A minibinder for a HigA family antidote protein

The target, a bacterial addiction module antidote protein of the HigA family, or possibly one domain of it: MKILTKDKEFYKAPPIYELKRPPIHPGEILLEEFLKPLNISQTELAKDLGVSFRTINEIVNQRRRISPEMAIRLAQRFGTTPEFWLNGQNRYDLWKAYKKLKKTF

The starting binder, a helical protein of 82 residues: MSLEEKAEEQGEKTAKEILKRGGFDRLKRIFELVKDDPEMLKNFKQYMIMLLRNIKKNPELKDFEEEAKKMIEELEEELEKQ

Predicted starting complex, target first:
């Protein structure tokens, strides 16, 4: 990697890499700001969306990424855009990836 | 009916659900969680604009219109600081 240095002079990091704490994970938003306040269980959401309980549980516990298909399902259920979920997932994934890359460079 | 039209129809129902269950306190918590991240602030602002649209469509939610507008203004102000 001839043009990259440990301090990334070639690649200028987006502002997300300057955050002092991780961006909120969209699974946390789903659980804490939608399911709990609306009194919707993960089992009920799974039934509403036509997916397994495991899928919902893993998203909420930040063990499964929100796919574009899932983002559309969530958008339809909760009246958001699909991008609301996808952008949240992307911000978290980029932050996580950038932290990993800083450790190896 | 398109996926977007279905989402808008469901959005009116969900706006009522959300606002009856705590008004803007929940939304203020989301704002505090995302305010340090400009891209998530933009993302939340887009959600609030959709919520305001749904508020305007439902007379039962008319009283929330002013507070929704205020929150969008606060989001815009915070984005200008970024």
């Amino acid at each position: 990697m001839k043009i990259l240095t440990k301090d990334k002079e070639f690649y200028k990091a987006p502002p997300i890499y300057e955050l002092k704490r991780p961006p909120i994970h969209p699974g946390e938003i789903l659980l804490e700001e939608f399911l709990k306040p609306l009194n919707i269980s993960q089992t009920e959401l799974a039934k509403d969306l036509g997916v397994s309980f495991r899928t919902i549980n893993e998203i909420v516990n930040q063990r499964r990424r929100i796919s574009p298909e899932m983002a559309i399902r969530l958008a339809q259920r909760f009246g958001t855009t699909p991008e609301f979920w996808l952008n949240g997932q992307n911000r978290y994934d980029l932050w996580k990836a950038y932290k990993k890359l800083k450790k190896t460079f | 009916m398109s996926l977007e039209e279905k989402a808008e129809e469901q959005g009116e129902k969900t706006a009522k659900e959300i606002l009856k269950r705590g008004g803007f306190d929940r939304l203020k918590r989301i704002f505090e969680l995302v305010k340090d991240d400009p891209e998530m602030l933009k993302n939340f602002k887009q959600y609030m604009i959709m919520l305001l649209r749904n508020i305007k469509k439902n007379p039962e939610l008319k009283d929330f219109e002013e507070e929704a507008k205020k929150m969008i203004e606060e989001l815009e102000e915070e984005l200008e600081k970024q």

The binder's first helix lies against the target's Leu38, Arg77 and Phe78. Its second meets the target's Ile24, Glu33 and Pro37, and its third runs along the target's Thr80, Phe84, Asn87 and Arg91. All structures and effects on binding here come from computational prediction, not experiment. Every substitution is in the binder, and each variant is built on and compared with the best design so far, the incumbent.

The first variant is Glu39→Gln + Asn43→Ile. In the third helix, Glu39 rests on the target's Arg91, while Asn43 hydrogen-bonds to the target's Asn87 and Phe84 backbone. The predicted grip on the target loosens, and no reliable pose emerges. Isoleucine cannot make those side-chain hydrogen bonds, a plausible cost, though either substitution could be responsible.

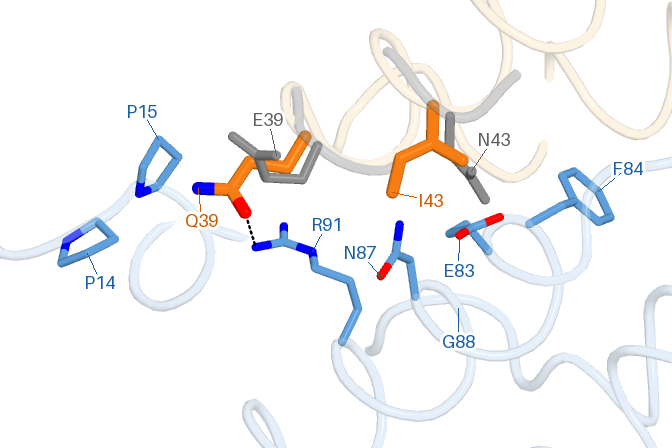
Glu39→Gln + Asn43→Ile near the target's Phe84, Asn87 and Arg91, with old side chains gray, new ones orange and target residues blue. Here and below, any dashes link polar atoms that lie close in one sampled model; a bond that most other predictions lack is treated as absent in the text.

Next comes Gly11→Gln + Met50→Lys + Leu51→Tyr. Of these, only Met50 steadily touches the target, at Thr80 and Thr81. Owing to the three substitutions, the modelled complex weakens. The binder's placement is uncertain, so contacts cannot tell us why.

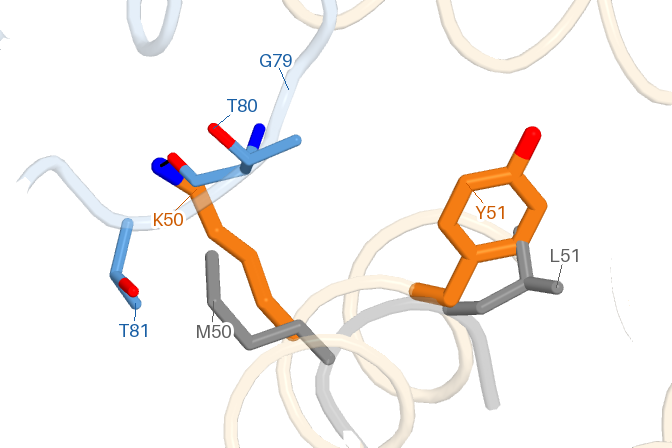
Met50→Lys and Leu51→Tyr beside the target's Gly79, Thr80 and Thr81.

Leu33→Phe + Glu39→Lys alters a second-helix leucine lying against the target's Ile24, along with the glutamate on its Arg91. Predicted binding is worse than the incumbent's. The pose shifts: Phe33 reaches the target's Pro26, Ile29, Phe84 and Gly88, and Lys39 bonds to the target's Gly79 backbone, but the binder's Asn43 loses its hydrogen bonds. The new contacts may not repay the displacement.

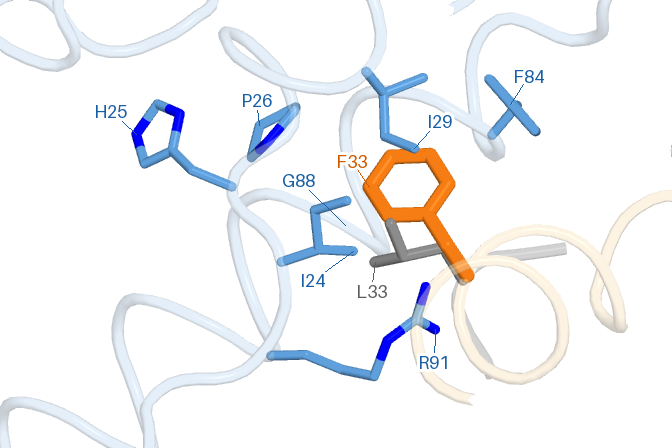
Leu33→Phe among the target's Ile24, Pro26, Ile29 and Phe84, with the old binder laid onto the new pose.

In Asn43→Ser + Met50→Lys, the asparagine bonded to the target's Phe84 and Asn87 changes together with the methionine on its Thr80 and Thr81. The pair appears beneficial to predicted binding and gives the new incumbent. Ser43 keeps the bond to Asn87, and Lys50 lies on the target's Gly79 and bonds to its Thr80 backbone. The binder's Ile30 and Met40 now also reach the target's Phe84. Perhaps the smaller serine lets the helices settle closer, but the credit belongs to the pair.

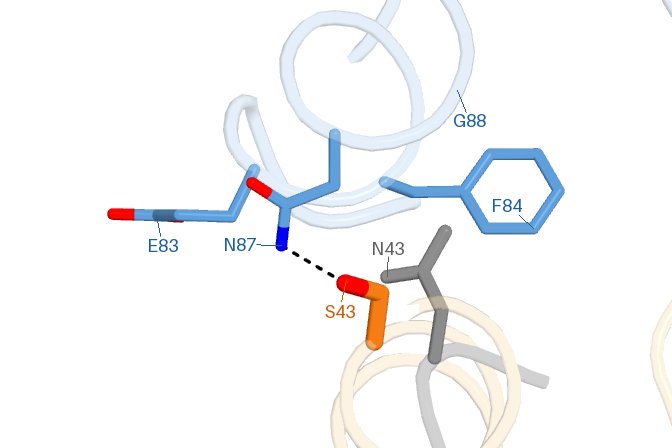
Asn43→Ser facing the target's Glu83, Phe84 and Asn87.

Ser43→Asp + Tyr47→Phe changes that serine and a third-helix tyrosine touching the target's Phe34, Gly79 and Thr80. With these substitutions, predicted affinity falls sharply. Asp43 still bonds to the target's Asn87 but now sits against its Glu83, and Phe47 loses Phe34. Repulsion between the neighboring carboxylates is a reasonable suspect, although the missing tyrosine hydroxyl is not tested separately.

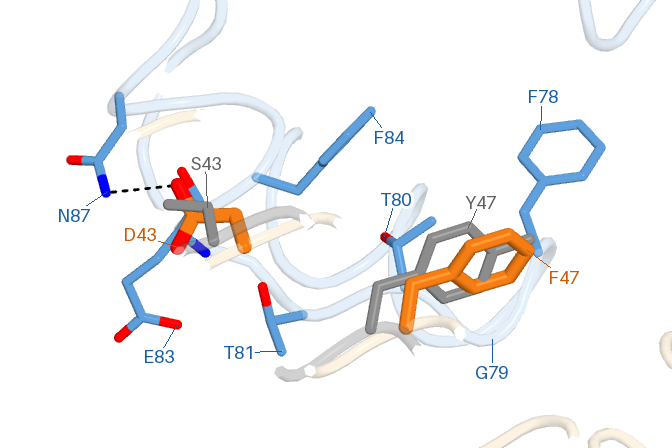
Ser43→Asp + Tyr47→Phe near the target's Thr80, Glu83, Phe84 and Asn87.

Thr14→Lys + Leu33→Ile follows. Thr14, in the first helix, bonds to the target's Arg77 backbone and touches its Phe78, while Leu33 contacts the target's Ile24 and Glu33. The bottom line is poorer predicted binding. Ile33 keeps the leucine's partners, but Lys14 bonds to the target's Gln76 backbone instead and leaves Phe78. A long, positive side chain may fit badly beside Arg77, where the compact threonine both packs and bonds.

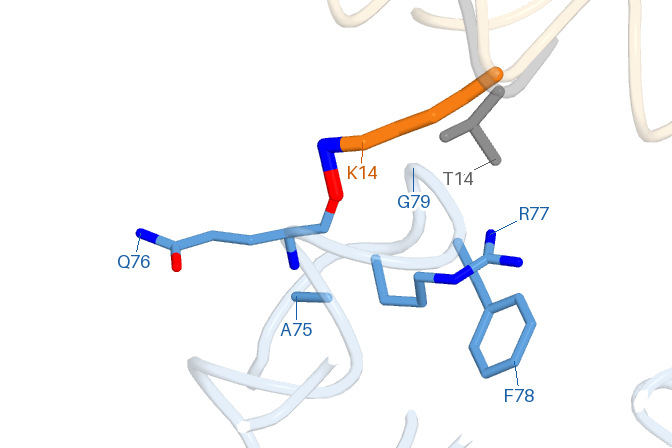
Thr14→Lys beside the target's Gln76, Arg77 and Phe78.

Arg29→His replaces a second-helix arginine that forms a salt bridge with the target's Glu33. The modelled grip neither tightens nor loosens, so the incumbent stays. His29 hydrogen-bonds to the same glutamate, suggesting that a polar partner can serve here without a full positive charge.

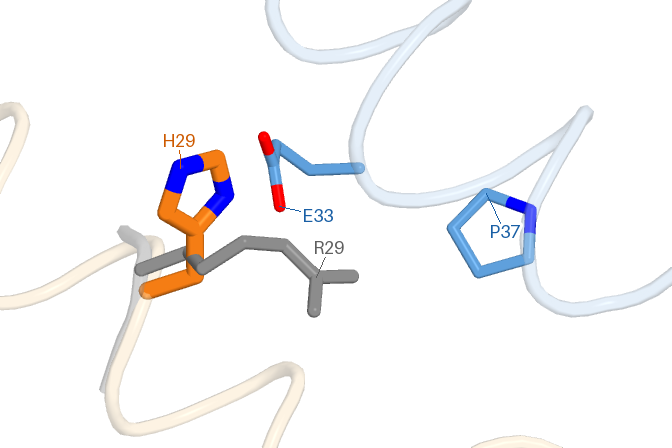
Arg29→His near the target's Glu33 and Pro37.

Arg29→Lys + Phe44→Tyr changes the same salt-bridging arginine and a third-helix phenylalanine resting on the target's Phe84. Owing to this pair, the predicted complex weakens greatly and has no dependable pose. Since lysine keeps the charge and histidine is tolerated, suspicion leans toward the added hydroxyl at 44, which may be hard to bury.

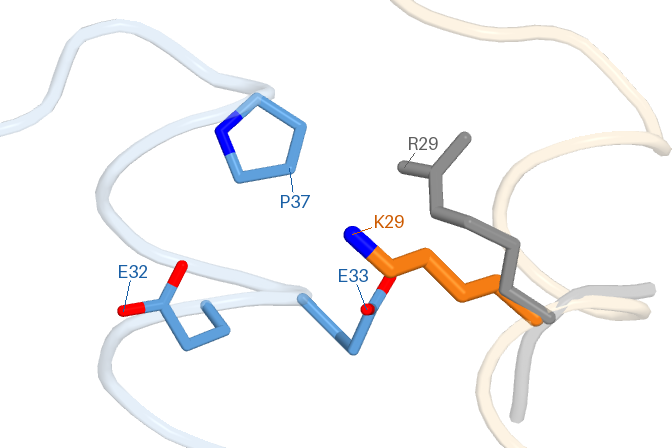
Arg29→Lys near the target's Glu32 and Glu33, with the variant laid onto the earlier pose.

Now consider Ala7→Leu + Ile30→Tyr + Tyr47→Met. Ala7 grazes the target's Gln76, Ile30 sits against its Glu33, Phe34 and Phe84, and Tyr47 covers its Phe34, Gly79 and Thr80. Computed binding is far worse than the incumbent's, and the binder cannot be placed with confidence. A tyrosine might overfill the space at 30, but three simultaneous changes leave the cause open.

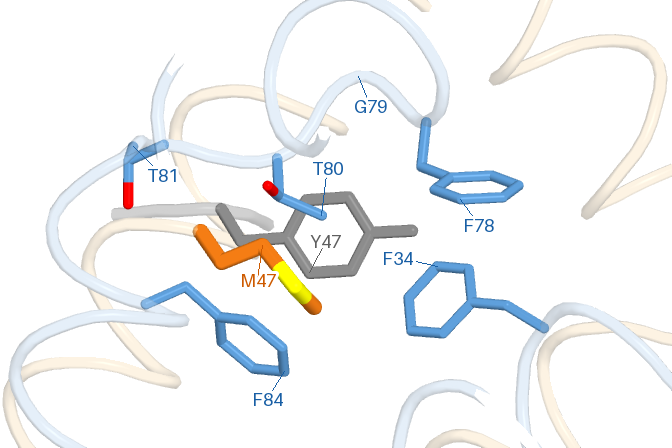
Tyr47→Met near the target's Phe34, Gly79, Thr80 and Phe84.

Gln82→Trp changes the binder's last residue, which has no lasting contact with the target. It appears inconsequential for predicted binding and is not kept. Trp82 does lie on the target's Lys12, Ala13 and Pro14, but packing from a probably mobile chain end may be worth little.

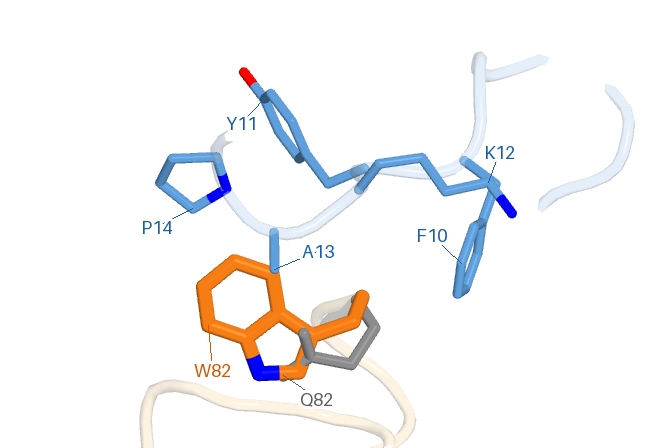
Gln82→Trp by the target's Lys12, Ala13 and Pro14, with the old binder laid onto the new pose.

Glu17→Tyr + Ile30→Lys + Met40→Glu involves all three of the binder's first helices. Glu17 forms a salt bridge with the target's Arg77, Ile30 touches its Glu33, Phe34 and Phe84, and Met40 spans its Phe84, Asn87, Gly88 and Arg91. Predicted affinity drops steeply, leaving no trustworthy pose. Two nonpolar residues beside the target's Phe84 have become charged, and burying charges is usually costly.

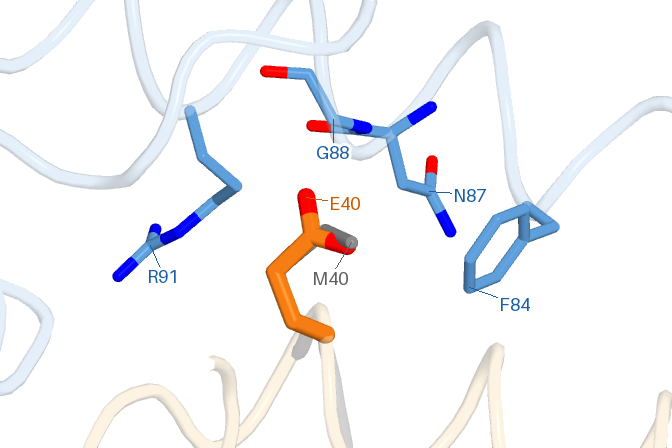
Met40→Glu near the target's Phe84, Gly88 and Arg91, with the variant laid onto the earlier pose.

Ile30→Phe + Glu39→Ala + Tyr47→Lys changes the isoleucine and tyrosine that share the target's Phe34, plus the glutamate on its Arg91. The result is much poorer predicted binding, with the pose unresolved. Crowding at 30 or a charge on the nonpolar surface at 47 could each explain it.

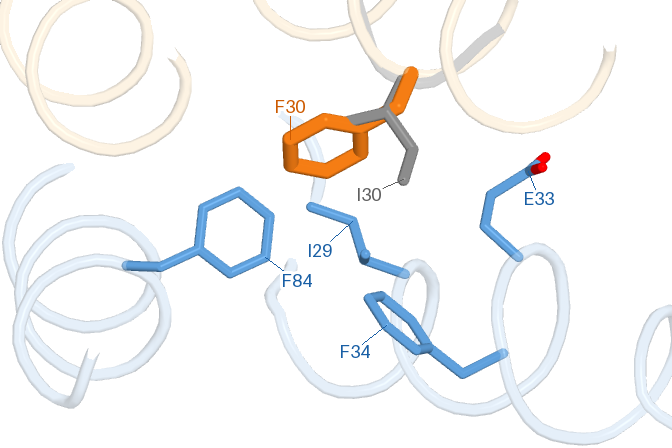
Ile30→Phe among the target's Ile29, Phe34 and Phe84, with the variant laid onto the earlier pose.

In Arg29→Trp + Ser43→Asn + Tyr47→Asn, the outgoing residues contact the target's Glu33, its Phe84 and Asn87, and its Phe34, Gly79 and Thr80, respectively. The predicted grip loosens drastically, and no convincing pose is found. Asn43 is compatible with the starting pose, so the bulky Trp29 or polar Asn47 seems the likelier cause.

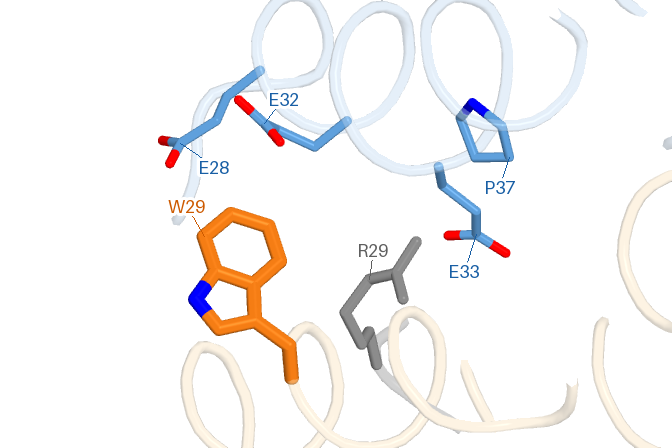
Arg29→Trp near the target's Glu32, Glu33 and Pro37.

Lys50→Gln replaces the lysine that lies on the target's Gly79 and bonds to its Thr80 backbone. The modelled complex stays about as strong as before, and Lys50 is retained. Gln50 only brushes Gly79, so the lysine's hydrogen bond seems dispensable. This hints that Ser43 mattered more when the two arrived together.

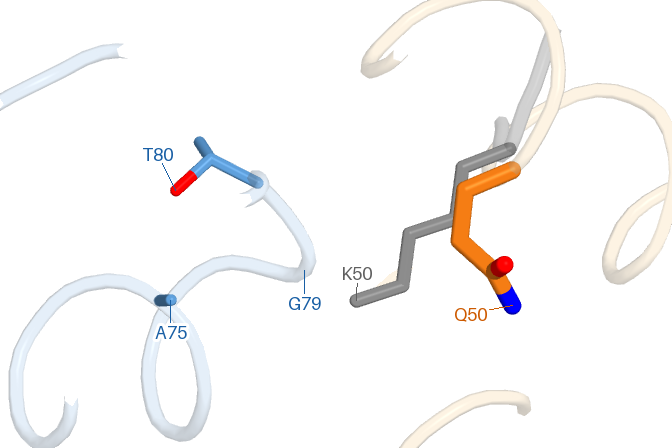
Lys50→Gln beside the target's Gly79 and Thr80.

Ile18→Leu swaps one isomer for another at a first-helix position resting on the target's Leu38. Predicted binding is far better than the incumbent's, and this variant takes over. Leu18 reaches the target's Phe34 as well as Leu38. The binder's Gly11 and Arg21 gain hydrogen bonds to the target's backbone at Gln76 and Pro37, respectively, while its Glu17 trades the Arg77 salt bridge for contact with Leu38. Leucine branches farther from the backbone and favors helices more than isoleucine does, which may seat this helix better.

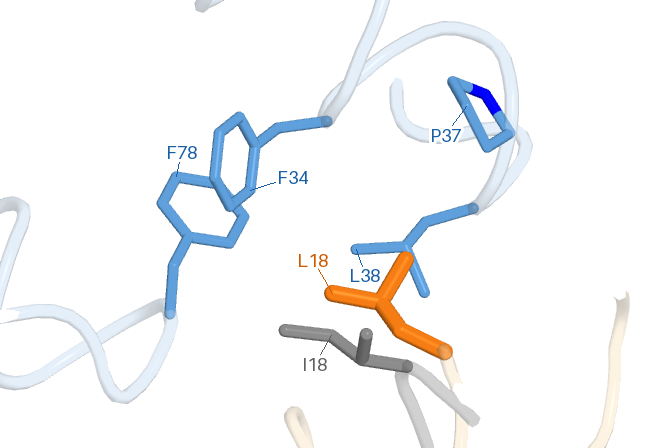
Ile18→Leu near the target's Phe34, Pro37, Leu38 and Phe78.

Tyr47→Val shrinks the tyrosine, which now touches the target's Phe34, Thr80 and Phe84. It appears to make little difference to predicted binding, and Tyr47 stays. Val47 loses Phe34 but keeps the other partners. With the binder's Leu18 present, at least, a small nonpolar side chain seems sufficient here.

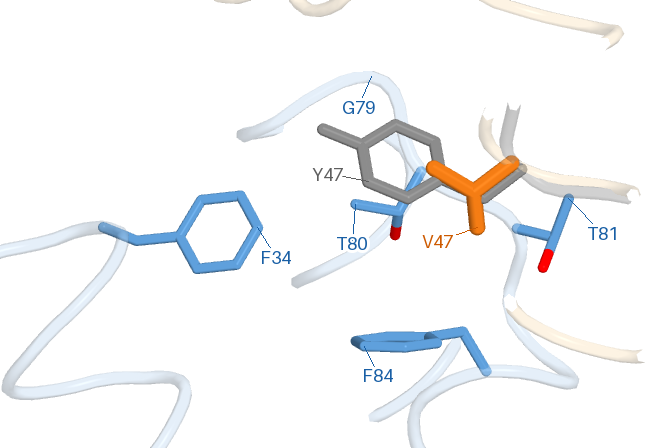
Tyr47→Val near the target's Phe34, Thr80 and Phe84.

Next is Gly22→Glu + Glu39→Val + Leu51→Tyr. Gly22 and Leu51 have no regular target partners, while Glu39 touches the target's Arg91 and bonds through its backbone to the target's Asn87. Predicted affinity rises, making this the incumbent. The pose shifts: Glu22 meets the target's Pro37, Val39 lies on its Asn87 and Arg91, and Tyr51 remains off the interface. The binder's Pro38 and Lys45 pick up the target's Ala13 and Leu4, although the Leu18 contact with Phe34 and the recent Gly11 and Arg21 hydrogen bonds disappear. Broader packing may explain the gain, but no one substitution can claim it.

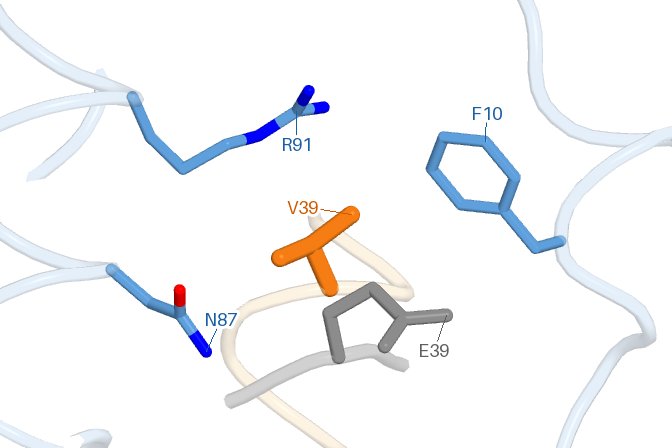
Glu39→Val near the target's Phe10, Asn87 and Arg91.

Ala7→Gly + Val34→Pro + Pro38→Lys alters an alanine on the target's Gln76, a second-helix valine that skims its Ile24, and a proline on its Phe10 and Ala13. The bottom line is far poorer predicted binding, without a credible pose. Glycine and proline within helices tend to destabilize them, so the binder's own fold may suffer.

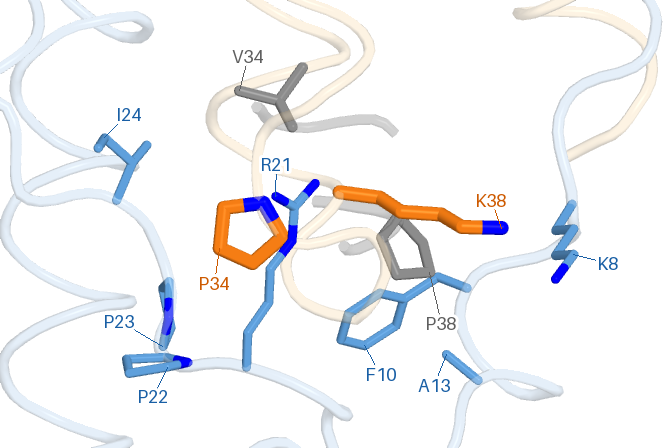
Val34→Pro and Pro38→Lys near the target's Phe10, Ala13 and Ile24, with the variant laid onto the earlier pose.

The best design overall carries Ile18→Leu + Gly22→Glu + Glu39→Val + Asn43→Ser + Met50→Lys + Leu51→Tyr. It is predicted to bind far better than the start, with a confidently modelled interface. Its sequence is: MSLEEKAEEQGEKTAKELLKREGFDRLKRIFELVKDDPVMLKSFKQYMIKYLRNIKKNPELKDFEEEAKKMIEELEEELEKQ

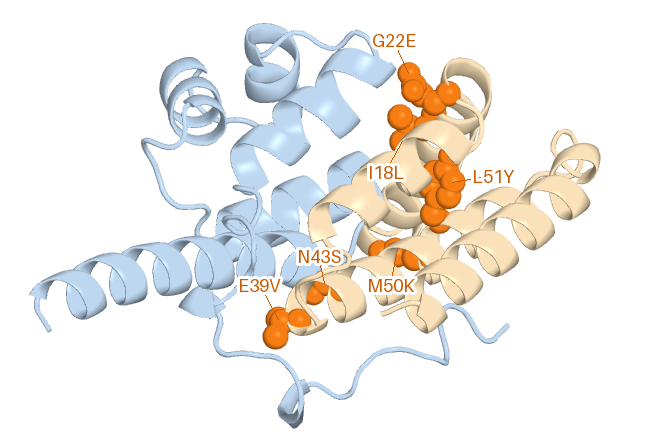
The final complex, with the target pale blue, the binder pale orange and side chains that differ from the start as orange spheres.

The predictions favor a binder that covers the target's nonpolar surface around Phe34, Leu38, Phe78 and Phe84 with well-fitted side chains. Leucine at binder position 18 has the clearest support, since it is tested alone. The favored design also keeps Ile30, Met40 and Phe44 nonpolar, with Tyr47 replaceable by valine. Its Val39 packs against the target's Asn87 and Arg91, and its third and fourth helices extend onto the target's Ile3 and Leu4.

For polar contacts, the predictions favor a compact threonine at binder position 14 for the target's Arg77, a small neutral serine at 43 for its Asn87, and arginine or histidine at 29 for its Glu33. Position 50 accepts lysine or glutamine, and bulk at 82 brings no predicted gain.

The choices to avoid are less certain, because each comes in combination with others. They are aromatic or charged residues at binder position 30, charge at 40 or 47, an acid at 43 beside the target's Glu83, a long positive side chain at 14, and helix breakers within the binder's helices.